User: I have a minibinder designed against FdhE, a formate dehydrogenase accessory protein from an unclassified Pseudoclavibacter.

Target: MTDTYTEVDPTETVGYLTPRQYDRLERAIGTSRWLVPWLYAAGHIATEQAGRSSRAEAPLPIPATWVAAHTIDDLLNRLQPWDDLRDAAADLQGQWLCRCLWQEVESAARNWPTEEKPHQVVYVRCRQCGRLALEWQPPAFAGDDIRVVCTMCGHLETPEMVAWDARLVIDEHTAHAVA

Starting binder: MSALEELQEAFDEFFEAYVAYKKQLKRFRISGSPEDLEKLKEAYKDFVEAFLELQEAIEKFFEELEEEDEEEDD

Structure prediction before any mutation:
């Protein structure tokens, strides 16, 4: 009986996971909702192209993106017996599945070209709370969209709305400058 | 070209890049193809550059206003 796991104070962790690892798990689950449909769609297109070019003497190879999507779906299904992800993280087999899940999701999403940090939006106030707290958040994976979020109240705006508001503020200053 | 004209051009370029990005995002969401992914990456990079250039133009405009406001009488 060999214990290879180094003990850490359980009150500082989520089962076998550090707080940072648990955040990765939650992000991976959210990402999979968008990523899995896109992986299937990509494989469908590849299958149509291969079918047009190949003879039907042998089965067509399964697209790599379908394999990735099926792997992620299987991991999500195998995590279903735990009602709460924290319970899965506290189980030895469950925590292994959690690690496999975020690793597969992160690997499948890796092809997105930039991991830009969020950018502060200056000079434009949040339409909901009026504070200078808007943050431009880049997409996390292929097929995700850009978000503009107020860090104080959570209000969502689009880049177009922010640019429109900036234009209005500038137009007001230009009108006052014309005497 | 005046700073205000440069700012207005930055707005126009921003909106053009935004429309192109959103159009390509929609195409990729439907097709899922590697070709459309590469086009999406290009449109995204163009949009980010346009956004950052617009942000810089806005900052410069307000910095010039602040410098004018800081002038003091003798």
């Amino acid at each position: 009986m060999t214990d290879t796991y180094t003990e850490v104070d359980p009150t500082e962790t989520v089962g076998y996971l550090t707080p940072r690892q648990y955040d990765r798990l939650e992000r991976a689950i959210g990402t999979s909702r968008w990523l899995v449909p896109w992986l299937y769609a990509a494989g469908h297109i590849a299958t149509e192209q291969a079918g047009r070019s190949s003879r039907a003497e042998a089965p067509l190879p399964i697209p790599a993106t379908w394999v990735a999507a099926h792997t992620i779906d299987d991991l999500l299904n195998r995590l279903q017996p735990w009602d709460d992800l924290r319970d899965a993280a506290a189980d030895l087999q469950g925590q292994w599945l959690c690690r496999c899940l975020w690793q597969e999701v992160e690997s499948a999403a890796r092809n997105w070209p930039t991991e830009e940090k969020p950018h502060q939006v200056v000079y434009v106030r949040c339409r909901q709370c009026g504070r200078l707290a808007l943050e431009w958040q880049p997409p996390a994976f292929a097929g995700d969209d850009i978000r503009v979020v107020c860090t104080m109240c959570g209000h969502l705006e689009t880049p177009e709305m922010v640019a429109w508001d900036a234009r209005l503020v500038i137009d007001e200053h230009t009108a006052h400058a014309v005497a | 070209m005046s700073a205000l004209e440069e700012l207005q051009e930055a707005f126009d370029e921003f909106f053009e890049a935004y429309v192109a990005y959103k159009k390509q995002l929609k195409r990729f969401r439907i097709s899922g193809s590697p070709e459309d992914l590469e086009k999406l990456k290009e449109a995204y990079k163009d949009f980010v550059e346009a956004f950052l250039e617009l942000q810089e133009a806005i900052e410069k405009f307000f910095e010039e206003l602040e410098e004018e406001d800081e002038e003091e009488d003798d």

How does it sit?

Expert: Every structure and outcome here is computed, and none is measured. The binder lays two helices across the target. In the first, Phe11, Phe14 and Phe15 gather around target Ala163, while Tyr21, Lys22 and Arg29 make polar contacts with the loop holding target Gly143 and Asp145. The second runs from target Pro139 past Trp136 to His173.

User: Binder Phe11 touches target Ala163, Ala166, Arg167 and Ile170; binder Tyr44 touches target Glu116, Pro139 and Ile146. Mutating phenylalanine 11 to arginine and tyrosine 44 to phenylalanine would impair predicted recognition. True?

Expert: True, severely. No reliable pose emerges. A charge probably suits Phe11's largely nonpolar site poorly, though either mutation could be responsible.

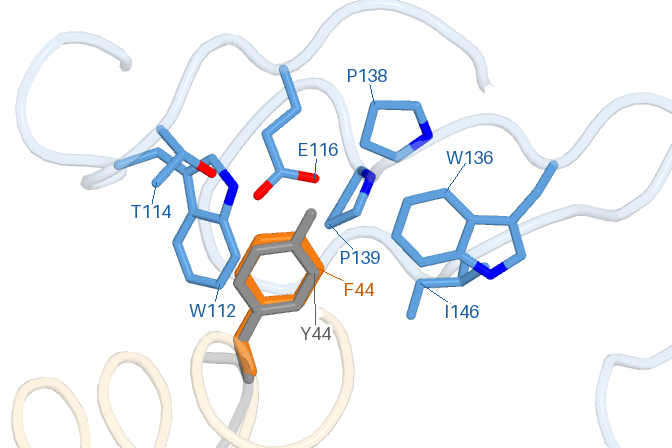
Tyrosine 44 to phenylalanine, overlaid on the parent's pose near target Glu116 and Trp136, with the old side chain gray, the new orange and target residues blue. Throughout, dashed lines are the polar contacts of just the one model drawn; the description keeps to bonds found in a majority of the models.

User: Binder Pro34 has no stable contact, and Phe61 rests on target Ile170. Is predicted binding preserved, improved or reduced by proline 34 to leucine with phenylalanine 61 to tyrosine?

Expert: Greatly improved, making this the parent. Tyr61 keeps Ile170 and hydrogen-bonds to target Thr174, while binder Tyr44 gains a bond to target Trp136. Leu34 makes no lasting contact, so the added hydroxyl is the likelier cause.

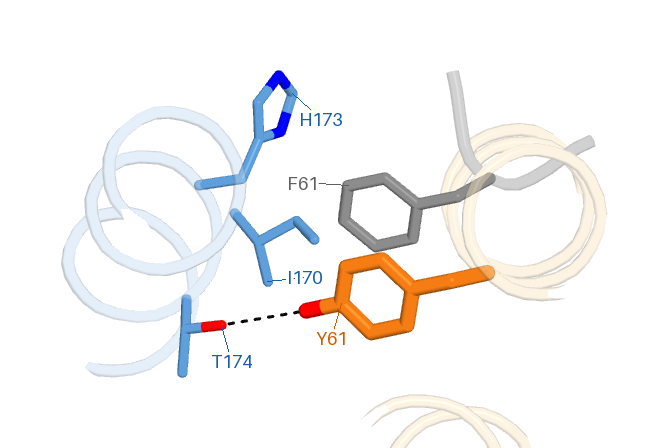
Phenylalanine 61 to tyrosine beside target Ile170, His173 and Thr174.

User: My budget only covers predicted improvements. Binder Glu59 grazes target Tyr123, and Leu65 touches target His173. Does glutamate 59 to phenylalanine with leucine 65 to tyrosine qualify?

Expert: It doesn't; predicted binding goes down. Tyr65 also reaches target Ala177, but Phe59 adds nothing and binder Phe11 loses target Ala163 and Ile170. The extra bulk may shift the helices.

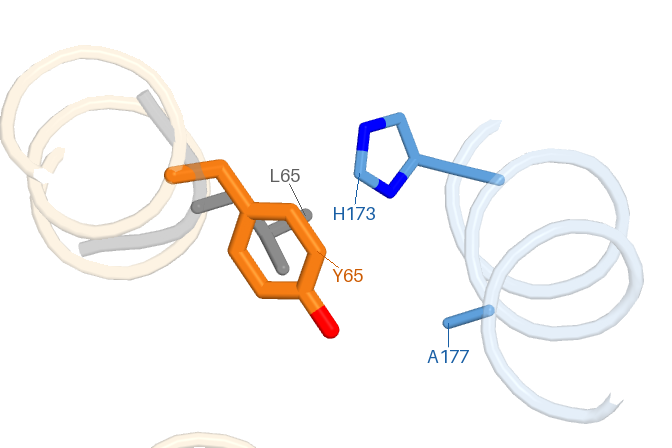
Leucine 65 to tyrosine beside target His173 and Ala177.

User: Back at binder Phe11, by target Ala166, and Glu59, by target Tyr123: do phenylalanine 11 to isoleucine and glutamate 59 to aspartate weaken or strengthen the modelled grip?

Expert: They weaken it sharply, leaving no dependable pose. Both replacements of Phe11 fare badly, suggesting its ring matters, though neither comes alone.

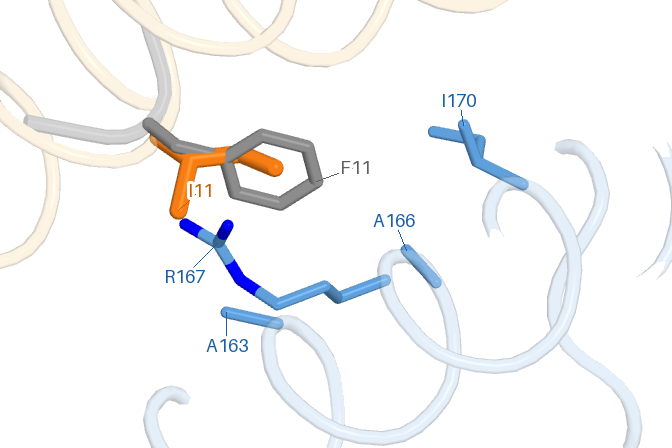
Phenylalanine 11 to isoleucine, overlaid on the parent's pose near target Ala166 and Ile170.

User: Binder Lys41 touches target Trp112, and Phe51 touches target Val121 and Trp136. Lysine 41 to glutamate with phenylalanine 51 to tryptophan would impair predicted recognition. True?

Expert: True, by a wide margin. Glu41 loses Trp112. Trp51 adds target Val162, but binder Tyr44 and Gln55 each lose a hydrogen bond, perhaps displaced by the larger ring.

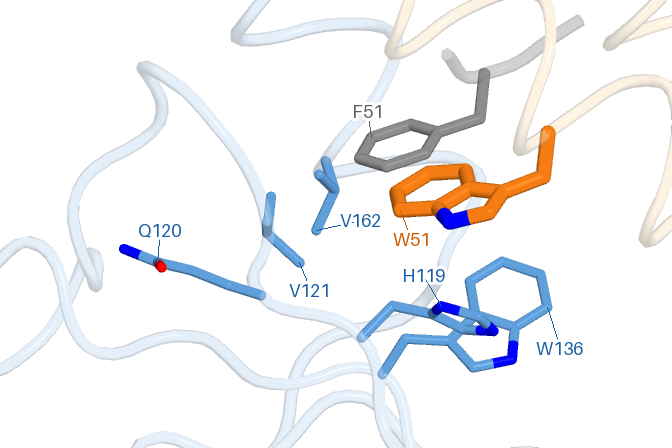
Phenylalanine 51 to tryptophan among target Val121, Trp136 and Val162.

User: Binder Arg29 touches target Trp34 and bonds to the backbone of target Gly143. Is predicted binding preserved, improved or reduced by arginine 29 to glycine with phenylalanine 51 to leucine, at the Val121 site?

Expert: Heavily reduced. Gly29 loses both contacts, and Leu51 keeps only target Trp136. Each plausibly removes an anchor, and glycine also tends to loosen helices.

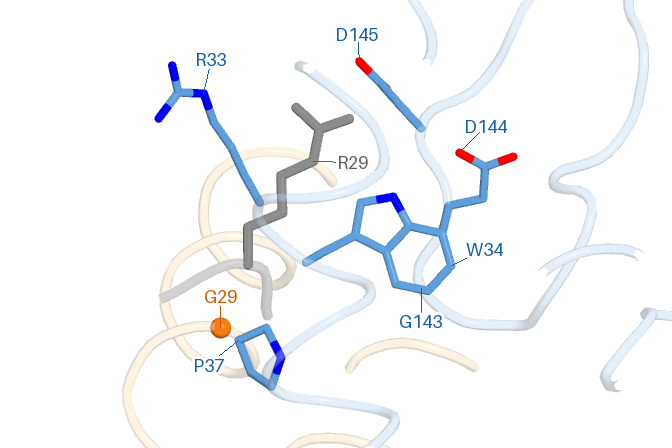
Arginine 29 to glycine near target Trp34 and Gly143.

User: Binder Tyr44 now bonds to target Glu116 and Trp136, and Lys41 touches target Trp112. Does lysine 41 to tyrosine with tyrosine 44 to phenylalanine fit my budget?

Expert: No; predicted binding plunges. Tyr41 moves to target Trp38 and Ile45. Phe44 packs extensively but cannot make either hydrogen bond, a likely part of the cost.

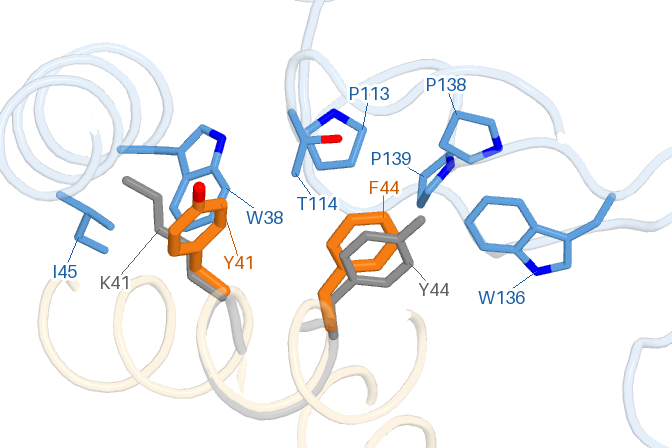
Tyrosine 44 to phenylalanine and lysine 41 to tyrosine near target Trp38 and Trp136, with the old binder overlaid on the new pose.

User: Binder Leu25 lies against target Gly143 and Asp145, and Val48 against target Trp136. Do leucine 25 to isoleucine and valine 48 to tyrosine weaken or strengthen the modelled grip?

Expert: They weaken it drastically, and the placement becomes uncertain. Tyrosine may be too large here, or isoleucine's branching may fit the loop poorly.

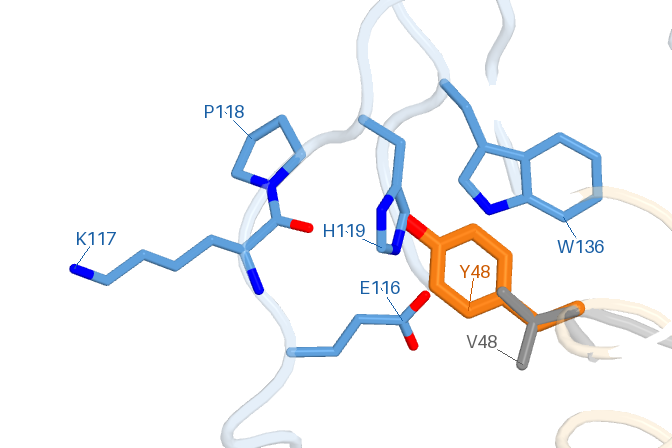
Valine 48 to tyrosine, overlaid on the parent's pose near target His119 and Trp136.

User: Binder Gln55 bonds to the backbone of target Gln120, and Ile58 touches target Tyr123 and Ile170. Glutamine 55 to asparagine with isoleucine 58 to leucine would impair predicted recognition. True?

Expert: True, badly, with no trustworthy pose. Asparagine may be too short to reach that backbone, and leucine changes the packing shape.

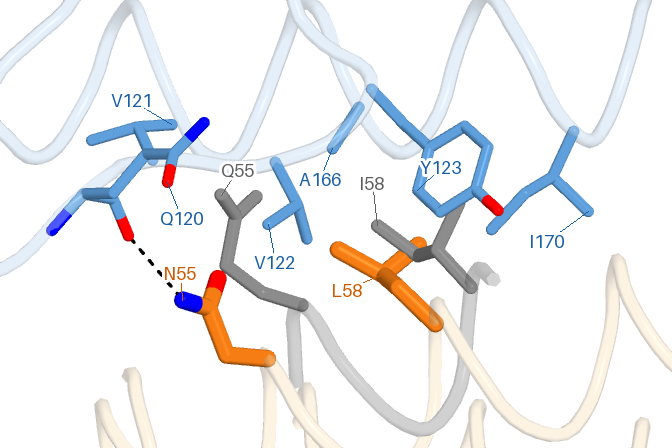
Glutamine 55 to asparagine and isoleucine 58 to leucine near target Gln120, Tyr123 and Ile170.

User: Binder Phe51 sits on target Val121 and Trp136, and Leu52 on target His119. Is predicted binding preserved, improved or reduced by phenylalanine 51 to methionine with leucine 52 to isoleucine?

Expert: Much reduced. Ile52 keeps His119, while Met51 trades Val121 for His119. With larger, smaller and more flexible replacements all faring poorly, this site seems to prefer phenylalanine, though each has a partner mutation.

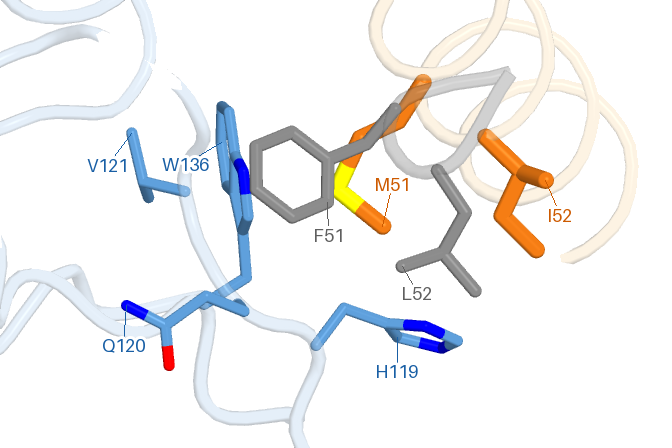
Phenylalanine 51 to methionine and leucine 52 to isoleucine near target His119, Val121 and Trp136.

User: Binder Gln8 has no regular contact, and Phe47 touches target Trp136 and Pro159. Does glutamine 8 to aspartate with phenylalanine 47 to leucine earn a place in my budget?

Expert: It does; predicted binding goes up, and this becomes the parent. Asp8 brushes the oppositely charged target Arg167. Leu47 keeps only Trp136, which binder Phe14 now also reaches. Charge attraction or easier packing could explain the gain.

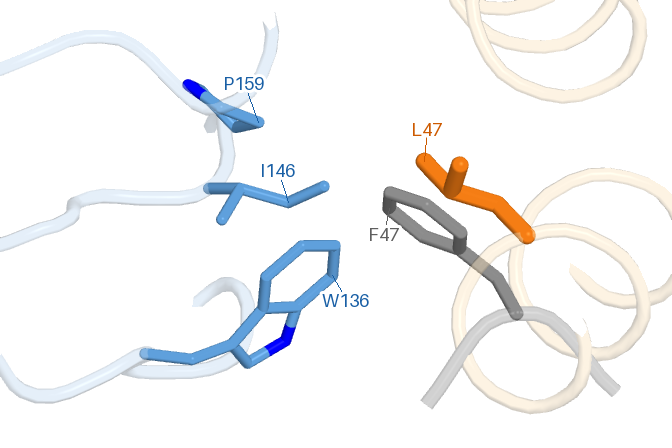
Phenylalanine 47 to leucine near target Trp136, Ile146 and Pro159.

User: Binder Val48 touches target Glu116 and Trp136, and Leu65 touches target His173. Do valine 48 to leucine and leucine 65 to glutamine weaken or strengthen the modelled grip?

Expert: They strengthen it, and the candidate becomes the parent. Leu48 spans target His119 and Trp136. Gln65 keeps His173, to which binder Tyr61 now hydrogen-bonds. Leucine's extra reach may help, but the credit cannot be divided.

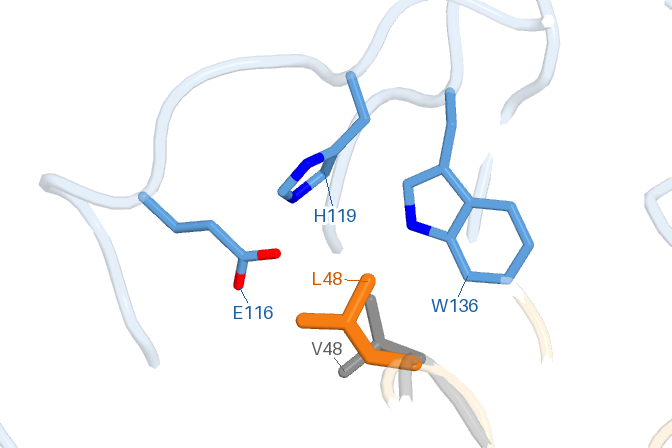
Valine 48 to leucine near target His119 and Trp136, with the old binder overlaid on the new pose.

User: Binder Glu38 has no persistent contact, while Tyr44 bonds to target Glu116 and Trp136. Glutamate 38 to alanine with tyrosine 44 to leucine would impair predicted recognition. True?

Expert: True, it would be impaired. Leu44 touches only target Pro139 and Ile146, and binder Leu48 loses its contacts. Ala38 stays out of the interface, so losing the tyrosine probably explains it.

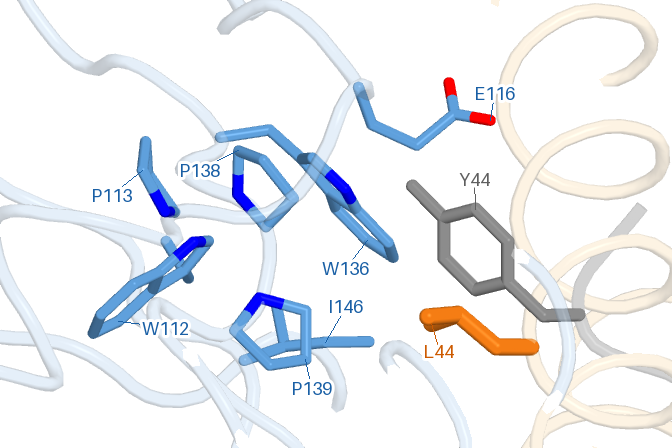
Tyrosine 44 to leucine near target Glu116, Pro139 and Ile146.

User: Binder Tyr21 bonds to target Asp145 and touches target Ile146; Leu48 touches target His119 and Trp136. Is predicted binding preserved, improved or reduced by tyrosine 21 to lysine with leucine 48 to glutamate?

Expert: Steeply reduced. Lys21 forms a salt bridge with Asp145, but binder Lys22 loses its own. Glu48 bonds to His119 but leaves Trp136, and binder Tyr44 loses both its original bonds. New polar contacts apparently cannot replace the nonpolar packing.

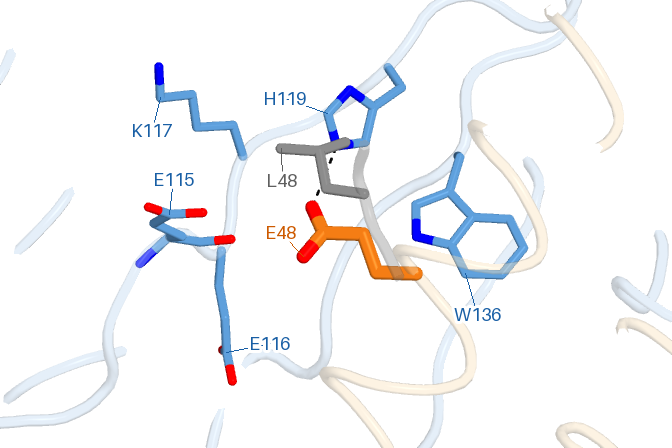
Leucine 48 to glutamate near target Glu116, His119 and Trp136.

User: Binder Phe14 touches target Trp136, Pro159 and Ala163; Phe62 touches target Tyr123, Ile170 and His173. Does phenylalanine 14 to isoleucine with phenylalanine 62 to valine qualify for my budget?

Expert: No; predicted binding falls a long way. Ile14 only skims Ala163, and Val62 keeps just Tyr123. The smaller side chains probably leave gaps where the rings bridged separate target segments.

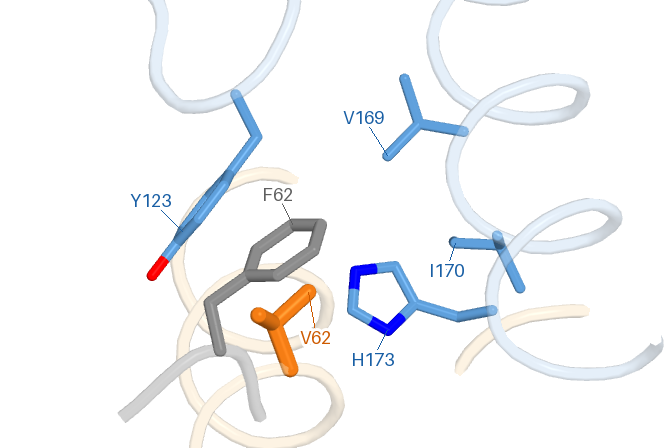
Phenylalanine 62 to valine near target Tyr123, Ile170 and His173.

User: Take binder Glu38 again, off the interface, and Tyr44, bonded to target Glu116 and Trp136. Do glutamate 38 to glutamine and tyrosine 44 to phenylalanine weaken or strengthen the modelled grip?

Expert: They weaken it. Phe44 keeps the packing without the hydrogen bonds, and binder Tyr21 loses its bond to target Asp145. Gln38 has no firm contact, making this the clearest hint that the hydroxyl matters.

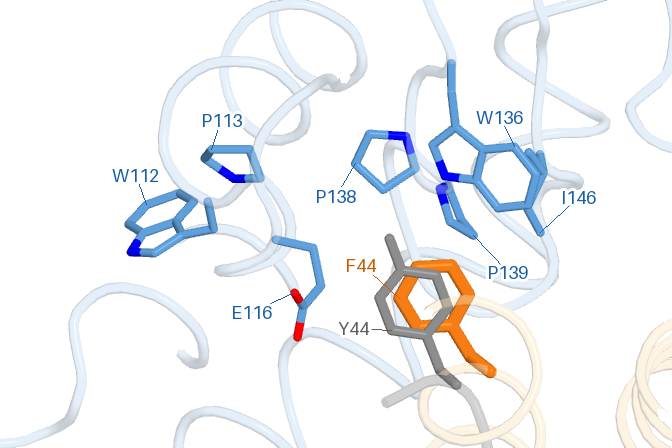
Tyrosine 44 to phenylalanine near target Glu116, Trp136 and Pro139.

User: Binder Leu34 lacks a stable contact, and Glu59 grazes target Tyr123. Leucine 34 to proline with glutamate 59 to methionine would impair predicted recognition. True?

Expert: Not true; it stays about level, and the parent stands. Met59 meets target Val122, while binder Gln55 loses its bond to target Gln120. Restoring proline at little apparent cost suggests Tyr61 drove the earlier gain.

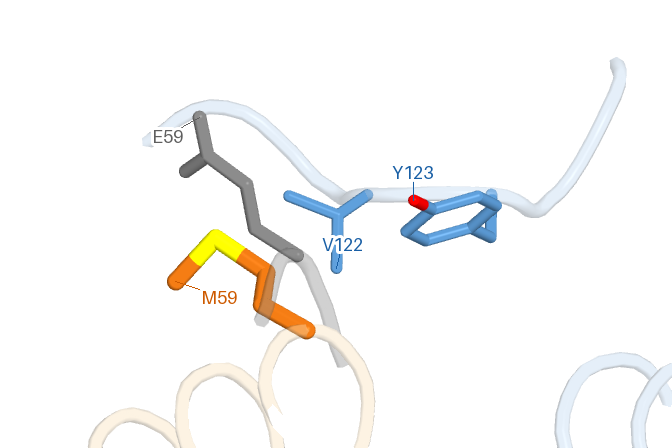
Glutamate 59 to methionine beside target Val122 and Tyr123.

User: Which design comes out best, and what does this target want?

Expert: The best carries Asp8, Leu34, Leu47, Leu48, Tyr61 and Gln65. Its predicted binding is far better than the start's, with a confidently modelled interface in which Asp8 forms a salt bridge with target Arg167.

Final binder: MSALEELDEAFDEFFEAYVAYKKQLKRFRISGSLEDLEKLKEAYKDLLEAFLELQEAIEKYFEEQEEEDEEEDD

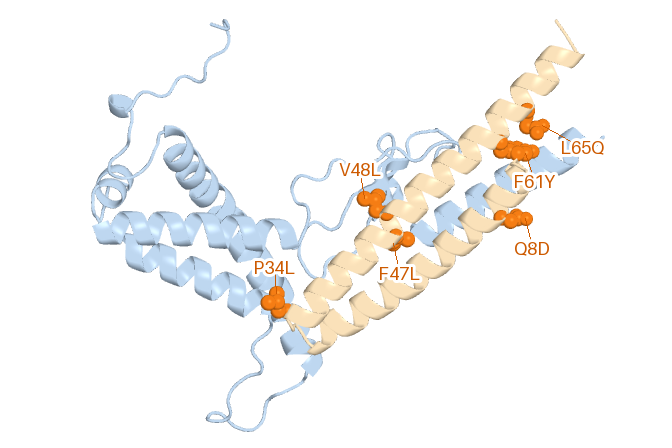
The final complex, target pale blue and binder pale orange, with side chains that differ from the start as orange spheres.

The predictions favor phenylalanines at binder positions 11, 14, 51 and 62, covering the target's Ala163 to His173 helix, Val121 and Trp136, with leucines at 47 and 48 against Trp136. They favor tyrosines that both pack and hydrogen-bond: Tyr21 to target Asp145, Tyr44 to target Glu116 and Trp136, and Tyr61 to target His173 and Thr174. Binder Arg29 and Gln55 supply the length to reach the target's backbone, while Asp8 and Lys22 meet opposite charges.

Since the mutations come in pairs, single-position lessons remain inferences. Still, the predictions argue against shrinking those phenylalanines, removing Tyr44's hydroxyl, putting charge at binder positions 11 or 48, and adding larger rings at 48, 51 or 65.